# Fitting an antibody to a Spiroplasma DUF559 protein

The target is a DUF559 domain-containing protein from Spiroplasma, possibly just one domain of it.

Target sequence: MDSILEEEIYTQLKKHLNGERFEIIPQVKQSGFRIDLGIKDKTTGNFVLLIECDGHTYHSKPMYRARDIWRQSILESNGWKFERISLLQWWKGNQNKVIERVLKKIETLS

The site combines the N-terminal helix, a later helical stretch bearing exposed tryptophans, and nearby loops. The binder is an antibody Fv, numbered sequentially along each chain.

Starting heavy and light chains: VH: EVQLQQSGTVLARPGTSVKMSCKASGYTFTGYNIHWVKQRPGQGLEWIGSINPLIGKTNYKQKFKGKAKLTAVTSASTAYMEVNSLTNEDSAVYYCTRNFGLAIFGYWGQGTLVTVSA VL: DIQMTQTTSSLSASLGDRVTIGCRASQDFEIFYNWYQQKPDGAVRLLIYYIDELASGVPSRFSGSGSGTHFSLTISNLEQEDIGTYFCHQVLGYLNTFGSGTKLEIK

The predicted pose of the binder on its target:
């Protein structure tokens, strides 16, 4: 894990996910890209969700956003399910609501 | 109520080690990181490092790598810091603190005074 | 290394005054800015987090402001209990950096 946001999201997901069924894999390599977190369903051996922890602030540059959109569209066109959690969502929103949203998405996709 | 109770004052000789404790209560211990902060007499606050009790990951300020060792015992809800090879420069009050949210030290222990003298 | 500069090491003010304590960061990246109070007995508490959010139980006479690399803590209507040392704090990556502190005394 490469940031405090990424580590915090990992920690909260690990607390709430059924560890008998799901494994959280940091730094997933997929289609030539490195993704911050992947949620693996142990019963199938497949990733059900890829998660990007976006540490961009007010000053994030347009080219970084364009690259992120491009990366995500490639992964999604290959059938990957993707979730992006921004520092701003985590900071300004209720952290419990963000975690609940992600947990519900995992339940739906699995 | 979140509480961090630190171990008592230590009088130590140069060249020895000290291990101090930070006992947590009022929350799920593995859900939050524990940070350690040093304050020499008459000086400001200096961050030493942190530990994630769930996964065991530690981070240290560069000057404290090899000098301080952070551990946690989850069954006891207790974090520990060991400072080795003590010198007069290690005489300080040491605080443990838990994050309130991302990057915020919301809860502080009362501090442990360590005095190193011949 | 990240440096946090508090321009004033000590400050003397009268009861009822408005006091502003400044802090300047050496870098402006993924930045969290917080303020802590240390009482004369050594007890430390959070005052302001994320630049301007007031911590629970902190009197509303405390406020924070700032942008970029310049940040400040303001105490309006200074009271005797406000004696202590005030530290700014920045987090970048995993690194936590405190300012050198500003000691506040009442004349």
């Amino acid at each position: 894990m490469d940031s405090i946001l990424e580590e915090e999201i990992y920690t909260q997901l690990k607390k709430h996910l059924n560890g008998e069924r799901f494994e959280i894999i940091p730094q997933v390599k997929q289609s030539g890209f490195r993704i911050d977190l992947g949620i693996k369903d142990k019963t199938t051996g497949n990733f059900v969700l890829l998660i990007e922890c976006d540490g961009h602030t007010y000053h994030s540059k347009p080219m970084y956003r364009a690259r992120d959109i491009w990366r995500q569209s490639i992964l999604e066109s290959n059938g990957w399910k993707f979730e992006r959690i921004s520092l701003l969502q985590w900071w300004k929103g209720n952290q419990n609501k963000v975690i609940e949203r992600v947990l519900k998405k995992i339940e739906t996709l699995s | 109520e979140v509480q961090l109770q630190q171990s008592g004052t230590v009088l130590a000789r140069p060249g020895t080690s000290v291990k101090m404790s930070c006992k947590a209560s009022g929350y799920t211990f593995t859900g939050y990181n524990i940070h350690w902060v040093k304050q020499r007499p008459g000086q400001g606050l200096e961050w030493i490092g942190s530990i994630n009790p769930l996964i065991g990951k530690t981070n240290y300020k560069q000057k404290f790598k090899g000098k301080a060792k952070l551990t946690a015992v989850t069954s006891a809800s207790t974090a520990y810091m060991e400072v080795n090879s003590l010198t007069n420069e290690d005489s300080a009050v040491y605080y443990c603190t838990r994050n309130f949210g991302l990057a915020i030290f919301g809860y502080w222990g009362q501090g442990t005074l360590v005095t190193v003298s011949a | 290394d990240i440096q946090m500069t508090q321009t004033t090491s000590s400050l003397s003010a009268s009861l009822g005054d408005r006091v502003t304590i400044g802090c300047r960061a050496s870098q402006d990246f993924e930045i969290f800015y917080n303020w802590y109070q240390q009482k004369p007995d050594g007890a430390v508490r959070l005052l302001i987090y994320y630049i301007d959010e007031l911590a629970s139980g902190v009197p509303s006479r405390f406020s924070g402001s700032g942008s970029g690399t310049h940040f400040s803590l303001t105490i309006s209507n200074l009271e005797q209990e406000d004696i202590g040392t005030y530290f700014c704090h920045q987090v970048l990556g995993y690194l936590n950096t405190f300012g050198s502190g500003t000691k506040l005394e009442i004349k």

All structures and binding changes here are computed, not measured. Each variant is made from, and compared with, the best design so far, called the parent.

## 1. Light Val91

Q: Light Val91, in CDR-L3, grazes target Ile4. Would the Val91 to Gln variant be expected to bind less well than the parent?

A: Yes, far less well, and it is dropped. No reliable pose emerges. A longer, polar side chain may fit poorly beside hydrophobic Ile4.

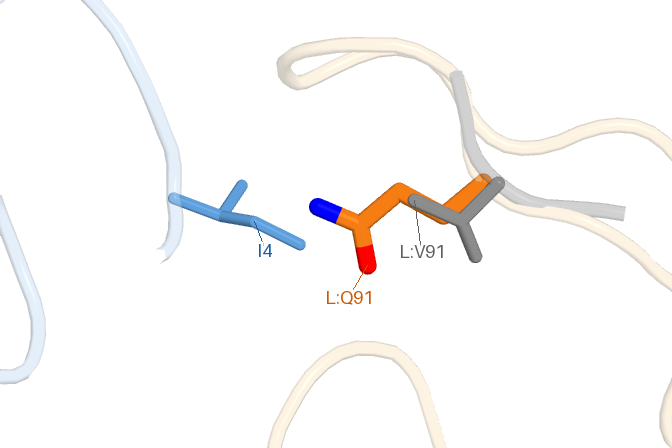
Light Val91 to Gln near target Ile4, overlaid on the parent's pose, with the old side chain gray, the new one orange and the target blue. Here and below, any dashes link polar atoms that lie close in one sampled model; the text follows the consensus of the predictions, so the two can differ.

## 2. Light Asp28, Phe29 and Tyr94

Q: Light Asp28 and Phe29 make no lasting target contact, while light Tyr94 lies against target Asp2, Ser3, Ile4 and Glu7, hydrogen-bonding to Glu7 and the Ser3 backbone. Do Asp28 to Leu, Phe29 to Tyr and Tyr94 to Trp together make a stronger or weaker binder?

A: Weaker, by prediction, so the parent stays. The pose is uncertain. Losing the Tyr94 hydroxyl is a plausible cause, though the substitutions cannot be separated.

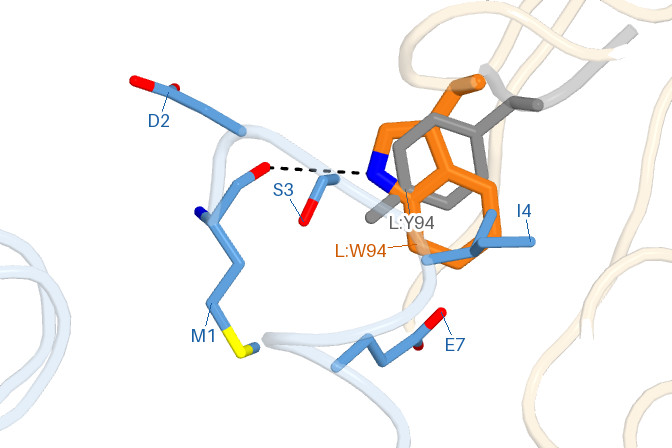
Light Tyr94 to Trp beside target Asp2, Ser3, Ile4 and Glu7.

## 3. Heavy Asn52

Q: Heavy Asn52, in CDR-H2, hydrogen-bonds to target Glu7 and Thr11. Does Asn52 to His make a better binder?

A: No, a worse one is predicted, and Asn stays. The variant has no dependable pose. A bulkier ring probably cannot reproduce the small amide's bonding geometry.

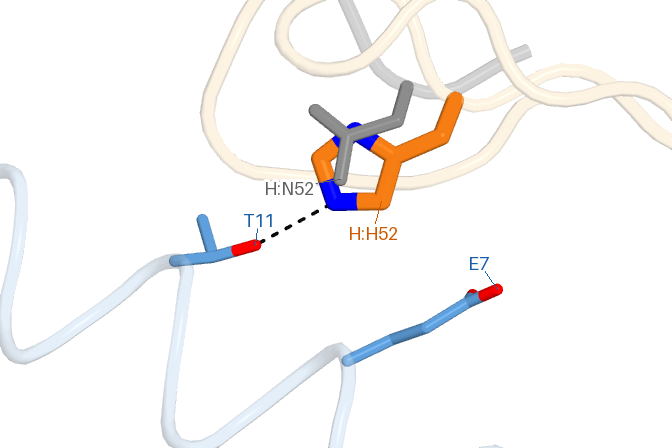
Heavy Asn52 to His beside target Glu7 and Thr11.

## 4. Heavy Gly31

Q: Heavy Gly31, in CDR-H1, brushes target Gln12. Does the Gly31 to Ser variant lose affinity?

A: No, predicted affinity is preserved, but without a gain the parent stays. Ser31 hydrogen-bonds to target Lys15, a bond that may be worth little where water competes for it.

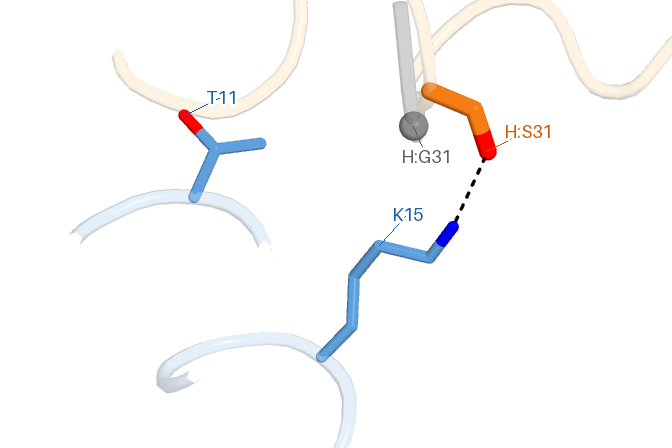
Heavy Gly31 to Ser near target Thr11 and Lys15.

## 5. Light Asp28

Q: Light Asp28, in CDR-L1, has no steady hold on the target. Is Asp28 to Thr worth making?

A: Not for binding; no change is expected, and it is not kept. Thr28 also stays clear of the target, although light Glu30 now touches target His59. The charge at position 28 seems unimportant.

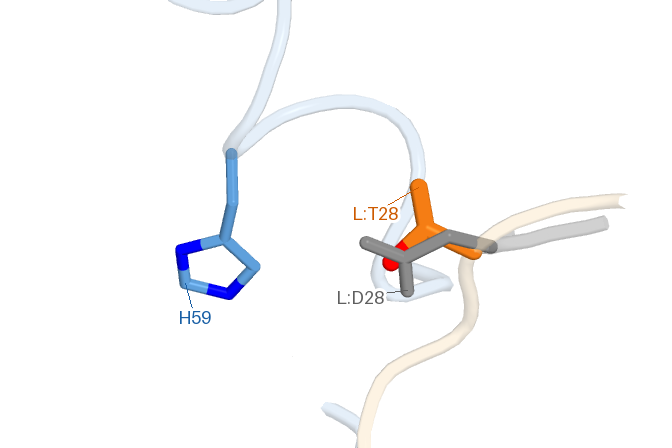
Light Asp28 to Thr, with target His59.

## 6. Heavy Ala103 and Gly106, light Tyr94

Q: In CDR-H3, heavy Ala103 skims target Ile4 and heavy Gly106 makes no stable contact. Light Tyr94 bonds to target Ser3 and Glu7. Will the target be bound less tightly after Ala103 to Ser, Gly106 to Asp and Tyr94 to Phe?

A: Yes, far less tightly in the prediction, and all are discarded. No pose is trustworthy. Phe lacks the tyrosine hydroxyl, but the polar heavy-chain substitutions could equally disturb their loop.

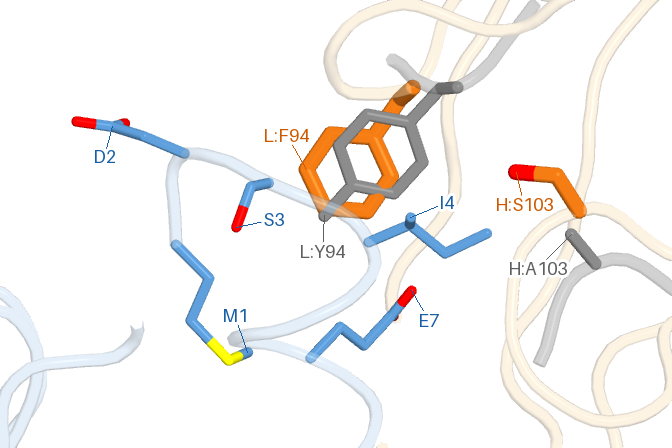
Light Tyr94 to Phe and heavy Ala103 to Ser near target Ser3, Ile4 and Glu7.

## 7. Heavy Ala103

Q: Heavy Ala103 only just reaches target Ile4. Would the Ala103 to Tyr variant bind less well?

A: Yes, a large loss is predicted, so Ala stays. The complex has no clear pose. There is probably too little room here for an aromatic ring.

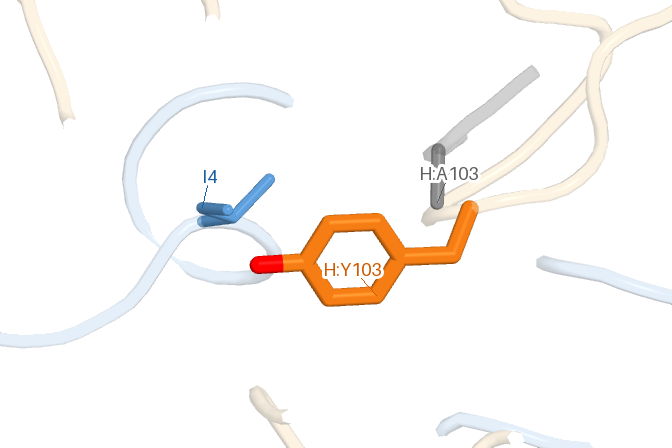
Heavy Ala103 to Tyr beside target Ile4.

## 8. Heavy Ile55

Q: Heavy Ile55, in CDR-H2, rests on target Tyr10 and Lys14. Is the Ile55 to Tyr variant stronger or weaker?

A: Much weaker, as modelled, and it is set aside. Its placement is unresolved, but compact, branched Ile may suit this helix face better than a long, flat side chain.

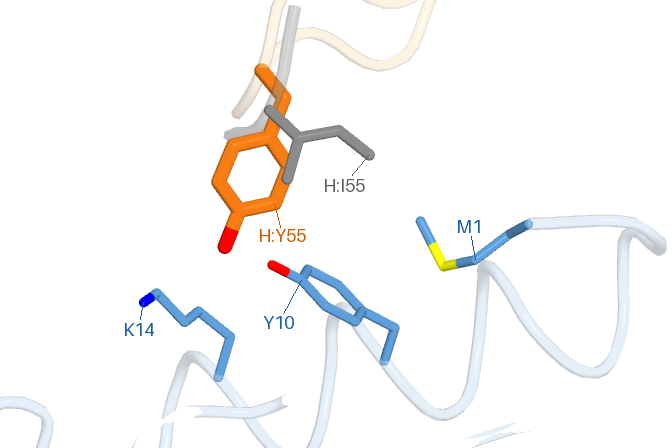
Heavy Ile55 to Tyr near target Met1, Tyr10 and Lys14.

## 9. Heavy Gly31 and Leu102, light Glu30

Q: Heavy Gly31 grazes target Gln12, heavy Leu102 nestles among Ile4, Leu5, Glu8 and Trp90, and light Glu30 touches Thr57. Do Gly31 to Gln, Leu102 to Tyr and Glu30 to Asp make a better binder?

A: No, a far worse one is predicted, and the parent stands. No convincing pose results. Tyr may overfill the space Leu102 occupies, though the other substitutions could contribute.

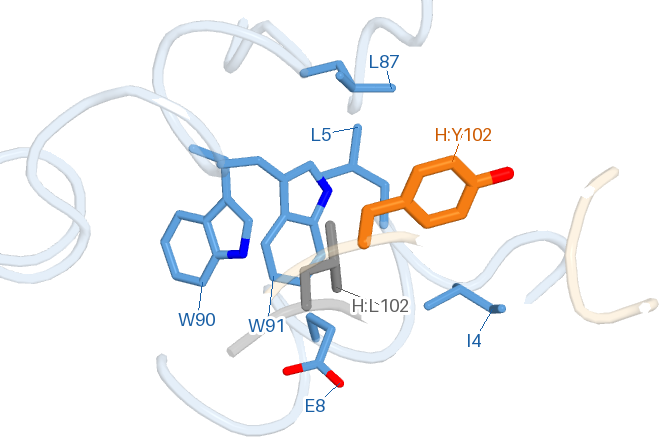
Heavy Leu102 to Tyr among target Ile4, Leu5, Glu8 and Trp90.

## 10. Heavy Leu54

Q: Heavy Leu54, in CDR-H2, lies on target Thr11 and Lys14. Does the Leu54 to Phe variant lose affinity?

A: No, it gains predicted affinity and becomes the parent. Phe54 keeps those contacts and reaches Lys15, its ring probably covering more of the lysines' hydrocarbon stems. Target Glu7 also gains packing from heavy Ile55 and a hydrogen bond from heavy Asn59.

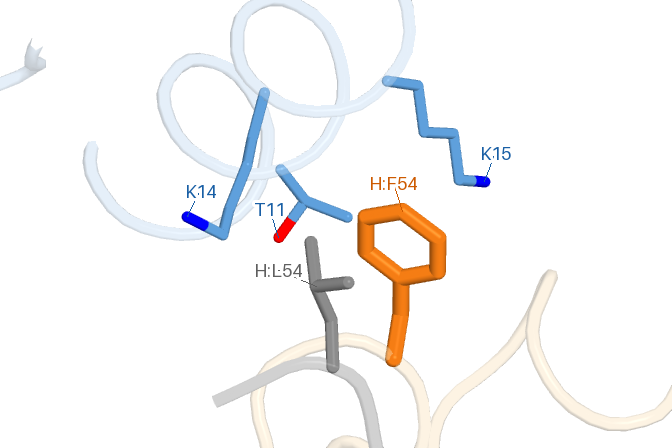
Heavy Leu54 to Phe beside target Thr11, Lys14 and Lys15.

## 11. Heavy Leu102

Q: Heavy Leu102, in CDR-H3, sits against target Ile4, Leu5, Glu8 and Trp90. Is Leu102 to Lys worth making?

A: Probably not; binding is predicted to fall sharply, so Leu stays. The pose becomes unreliable. Despite nearby Glu8, this pocket is mostly hydrophobic, and burying a charge there is likely costly.

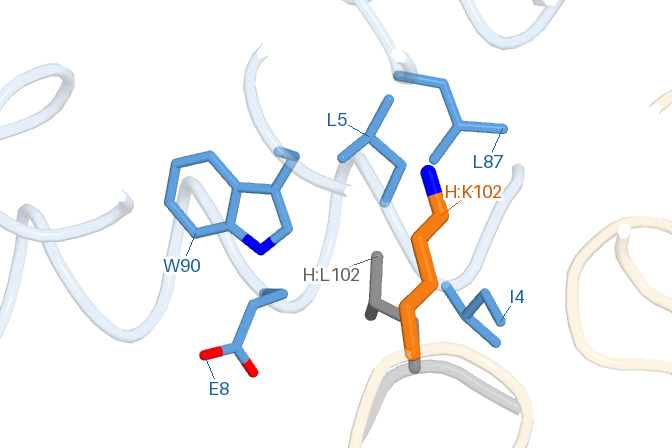
Heavy Leu102 to Lys, overlaid on the parent's pose, among target Ile4, Leu5, Glu8 and Trp90.

## 12. Heavy Gly101

Q: Heavy Gly101, in CDR-H3, makes no persistent target contact. Will the target be bound less tightly after Gly101 to Ser?

A: No, much more tightly by prediction, and this is the new parent. Ser101 hydrogen-bonds to target Glu8 and Gln95, and the heavy Leu102 backbone now bonds to Glu8, although light Ile31 loses contact with Trp91. A side chain here probably ties the loop to both target helices and may steady it.

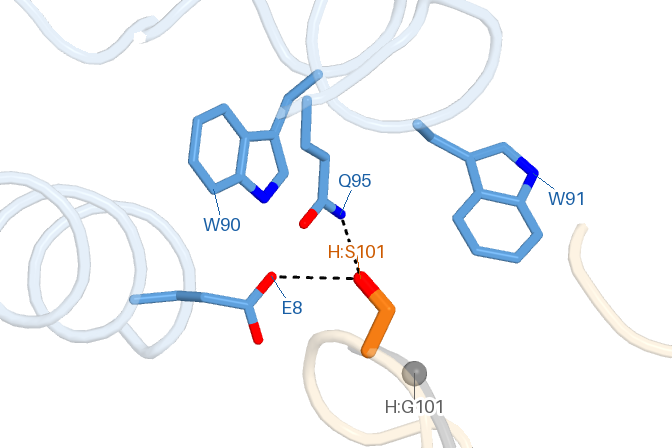
Heavy Gly101 to Ser near target Glu8, Trp90, Trp91 and Gln95.

## 13. Heavy Ser101

Q: Heavy Ser101 bonds to target Glu8 and Gln95. Would the Ser101 to His variant bind less well?

A: No, it is expected to bind about as well, so Ser stays. His101 packs against target Trp90, Trp91 and Gln95 and hydrogen-bonds to Gln95 and the Trp90 backbone. These contacts seem to offset the lost Glu8 bond.

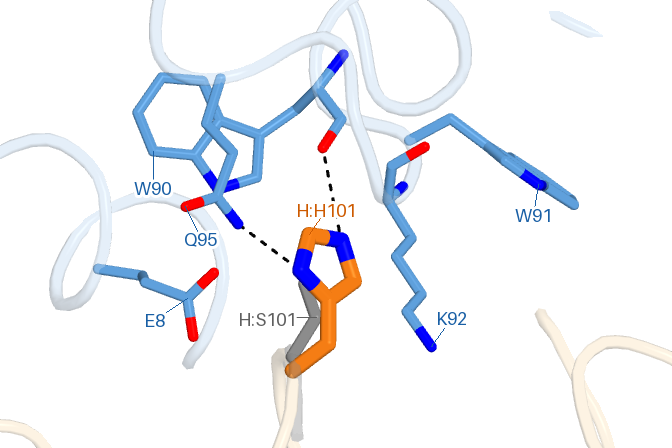
Heavy Ser101 to His near target Glu8, Trp90, Trp91 and Gln95.

## 14. Heavy Ser101, light Ile31 and Tyr50

Q: Heavy Ser101 links target Glu8 and Gln95, light Ile31 touches Leu87, and light Tyr50, in CDR-L2, leans on Trp91. Do Ser101 to Leu, Ile31 to Lys and Tyr50 to Met give a stronger or weaker binder?

A: Stronger, as computed, and all three are carried forward. Each new side chain packs against target Trp91, and Leu101 also meets Gln95. Surrounding the indole with flexible, largely nonpolar chains may outweigh serine's lost bonds, but no single substitution can be credited.

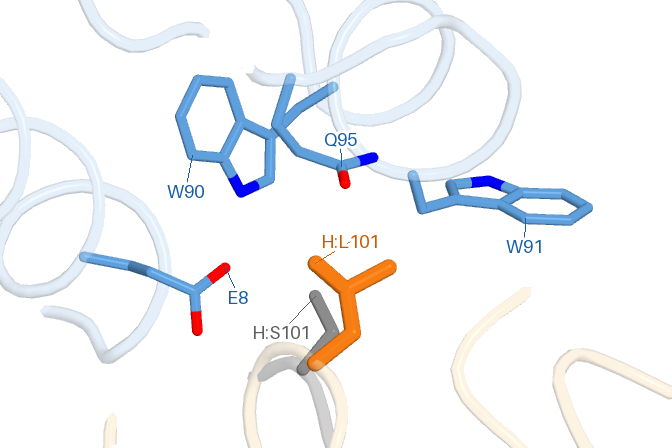
Heavy Ser101 to Leu near target Glu8, Trp90, Trp91 and Gln95.

## 15. Heavy Asn59 and Leu101, light Glu30

Q: Heavy Asn59 bonds to target Glu7, and heavy Leu101 covers Trp91 and Gln95. Light Glu30 now lies against target His56 and Tyr58, bonding to Thr57 and the backbone of Thr57 and Tyr58. Do Asn59 to Arg, Leu101 to His and Glu30 to Leu make a better binder?

A: No, a much worse one is predicted, and none is kept. Arg59 forms a salt bridge with target Glu7 and bonds to the Met1 backbone. His101 keeps the packing and bonds to Glu8 and Gln95, while light Glu53 pairs with target Lys92.

Leu30, however, touches only target Gly55, and packing on Met1, Asp2 and Trp90 is lost elsewhere. Losing Glu30's hydrogen bonds may outweigh the gains, though that substitution is not isolated.

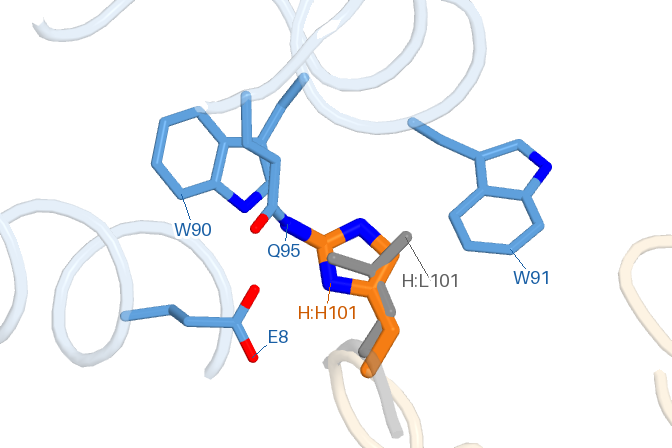
Heavy Leu101 to His near target Glu8, Trp90, Trp91 and Gln95.

## 16. Heavy Gly31, light Glu30 and Gly93

Q: Heavy Gly31 brushes target Lys15, light Glu30 grips the Thr57 loop, and light Gly93 shares a backbone hydrogen bond with Ile4. Does a variant with Gly31 to Tyr, Glu30 to Leu and Gly93 to Trp lose affinity?

A: Yes, predicted affinity drops steeply, and the parent remains. No credible pose is found. Trp93 may crowd a close backbone approach and Leu30 cannot make glutamate's side-chain bonds, but their shares are unknown.

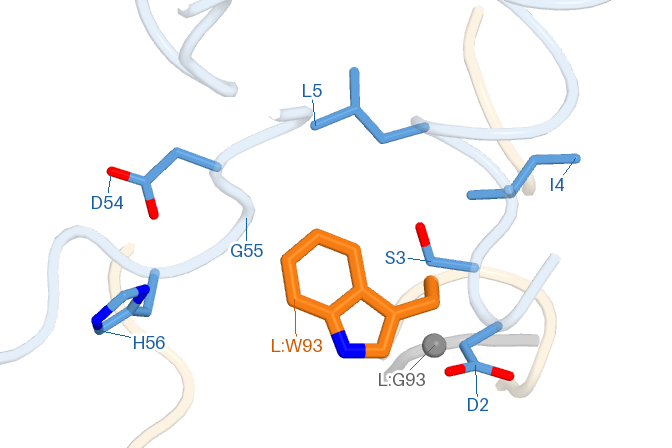
Light Gly93 to Trp, overlaid on the parent's pose, near target Asp2, Ser3, Ile4 and Leu5.

## What this target wants

The best design is variant 14, carrying heavy Phe54 and Leu101 and light Lys31 and Met50. Its interface is confidently modelled, and it is predicted to bind far better than the start.

Final heavy and light chains: VH: EVQLQQSGTVLARPGTSVKMSCKASGYTFTGYNIHWVKQRPGQGLEWIGSINPFIGKTNYKQKFKGKAKLTAVTSASTAYMEVNSLTNEDSAVYYCTRNFLLAIFGYWGQGTLVTVSA VL: DIQMTQTTSSLSASLGDRVTIGCRASQDFEKFYNWYQQKPDGAVRLLIYMIDELASGVPSRFSGSGSGTHFSLTISNLEQEDIGTYFCHQVLGYLNTFGSGTKLEIK

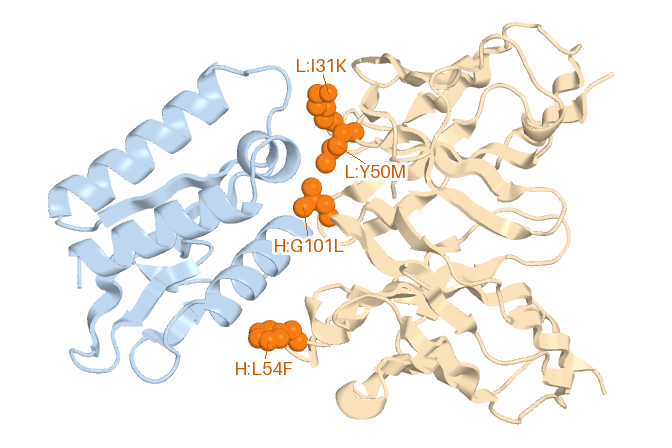
The final complex, with the target pale blue, the binder pale orange and side chains that differ from the start as orange spheres.

The predictions favor hydrogen-bonding partners around target Glu7: heavy Asn33, Asn52 and Asn59, and light Tyr94. Along the same helix, they favor an aromatic ring at heavy 54 and compact Ile at heavy 55.

Between the helices, they favor Leu at heavy 102 and a side chain at heavy 101 that reaches target Gln95, whether Ser, His or Leu. Target Trp91 suits the combined packing of heavy Leu101 and light Lys31 and Met50.

They argue against Lys at heavy 102, Tyr at heavy 55 or 103, His at heavy 52 and Gln at light 91. Light Glu30, Gly93 and Tyr94 also look worth preserving, though that evidence comes only from combined substitutions.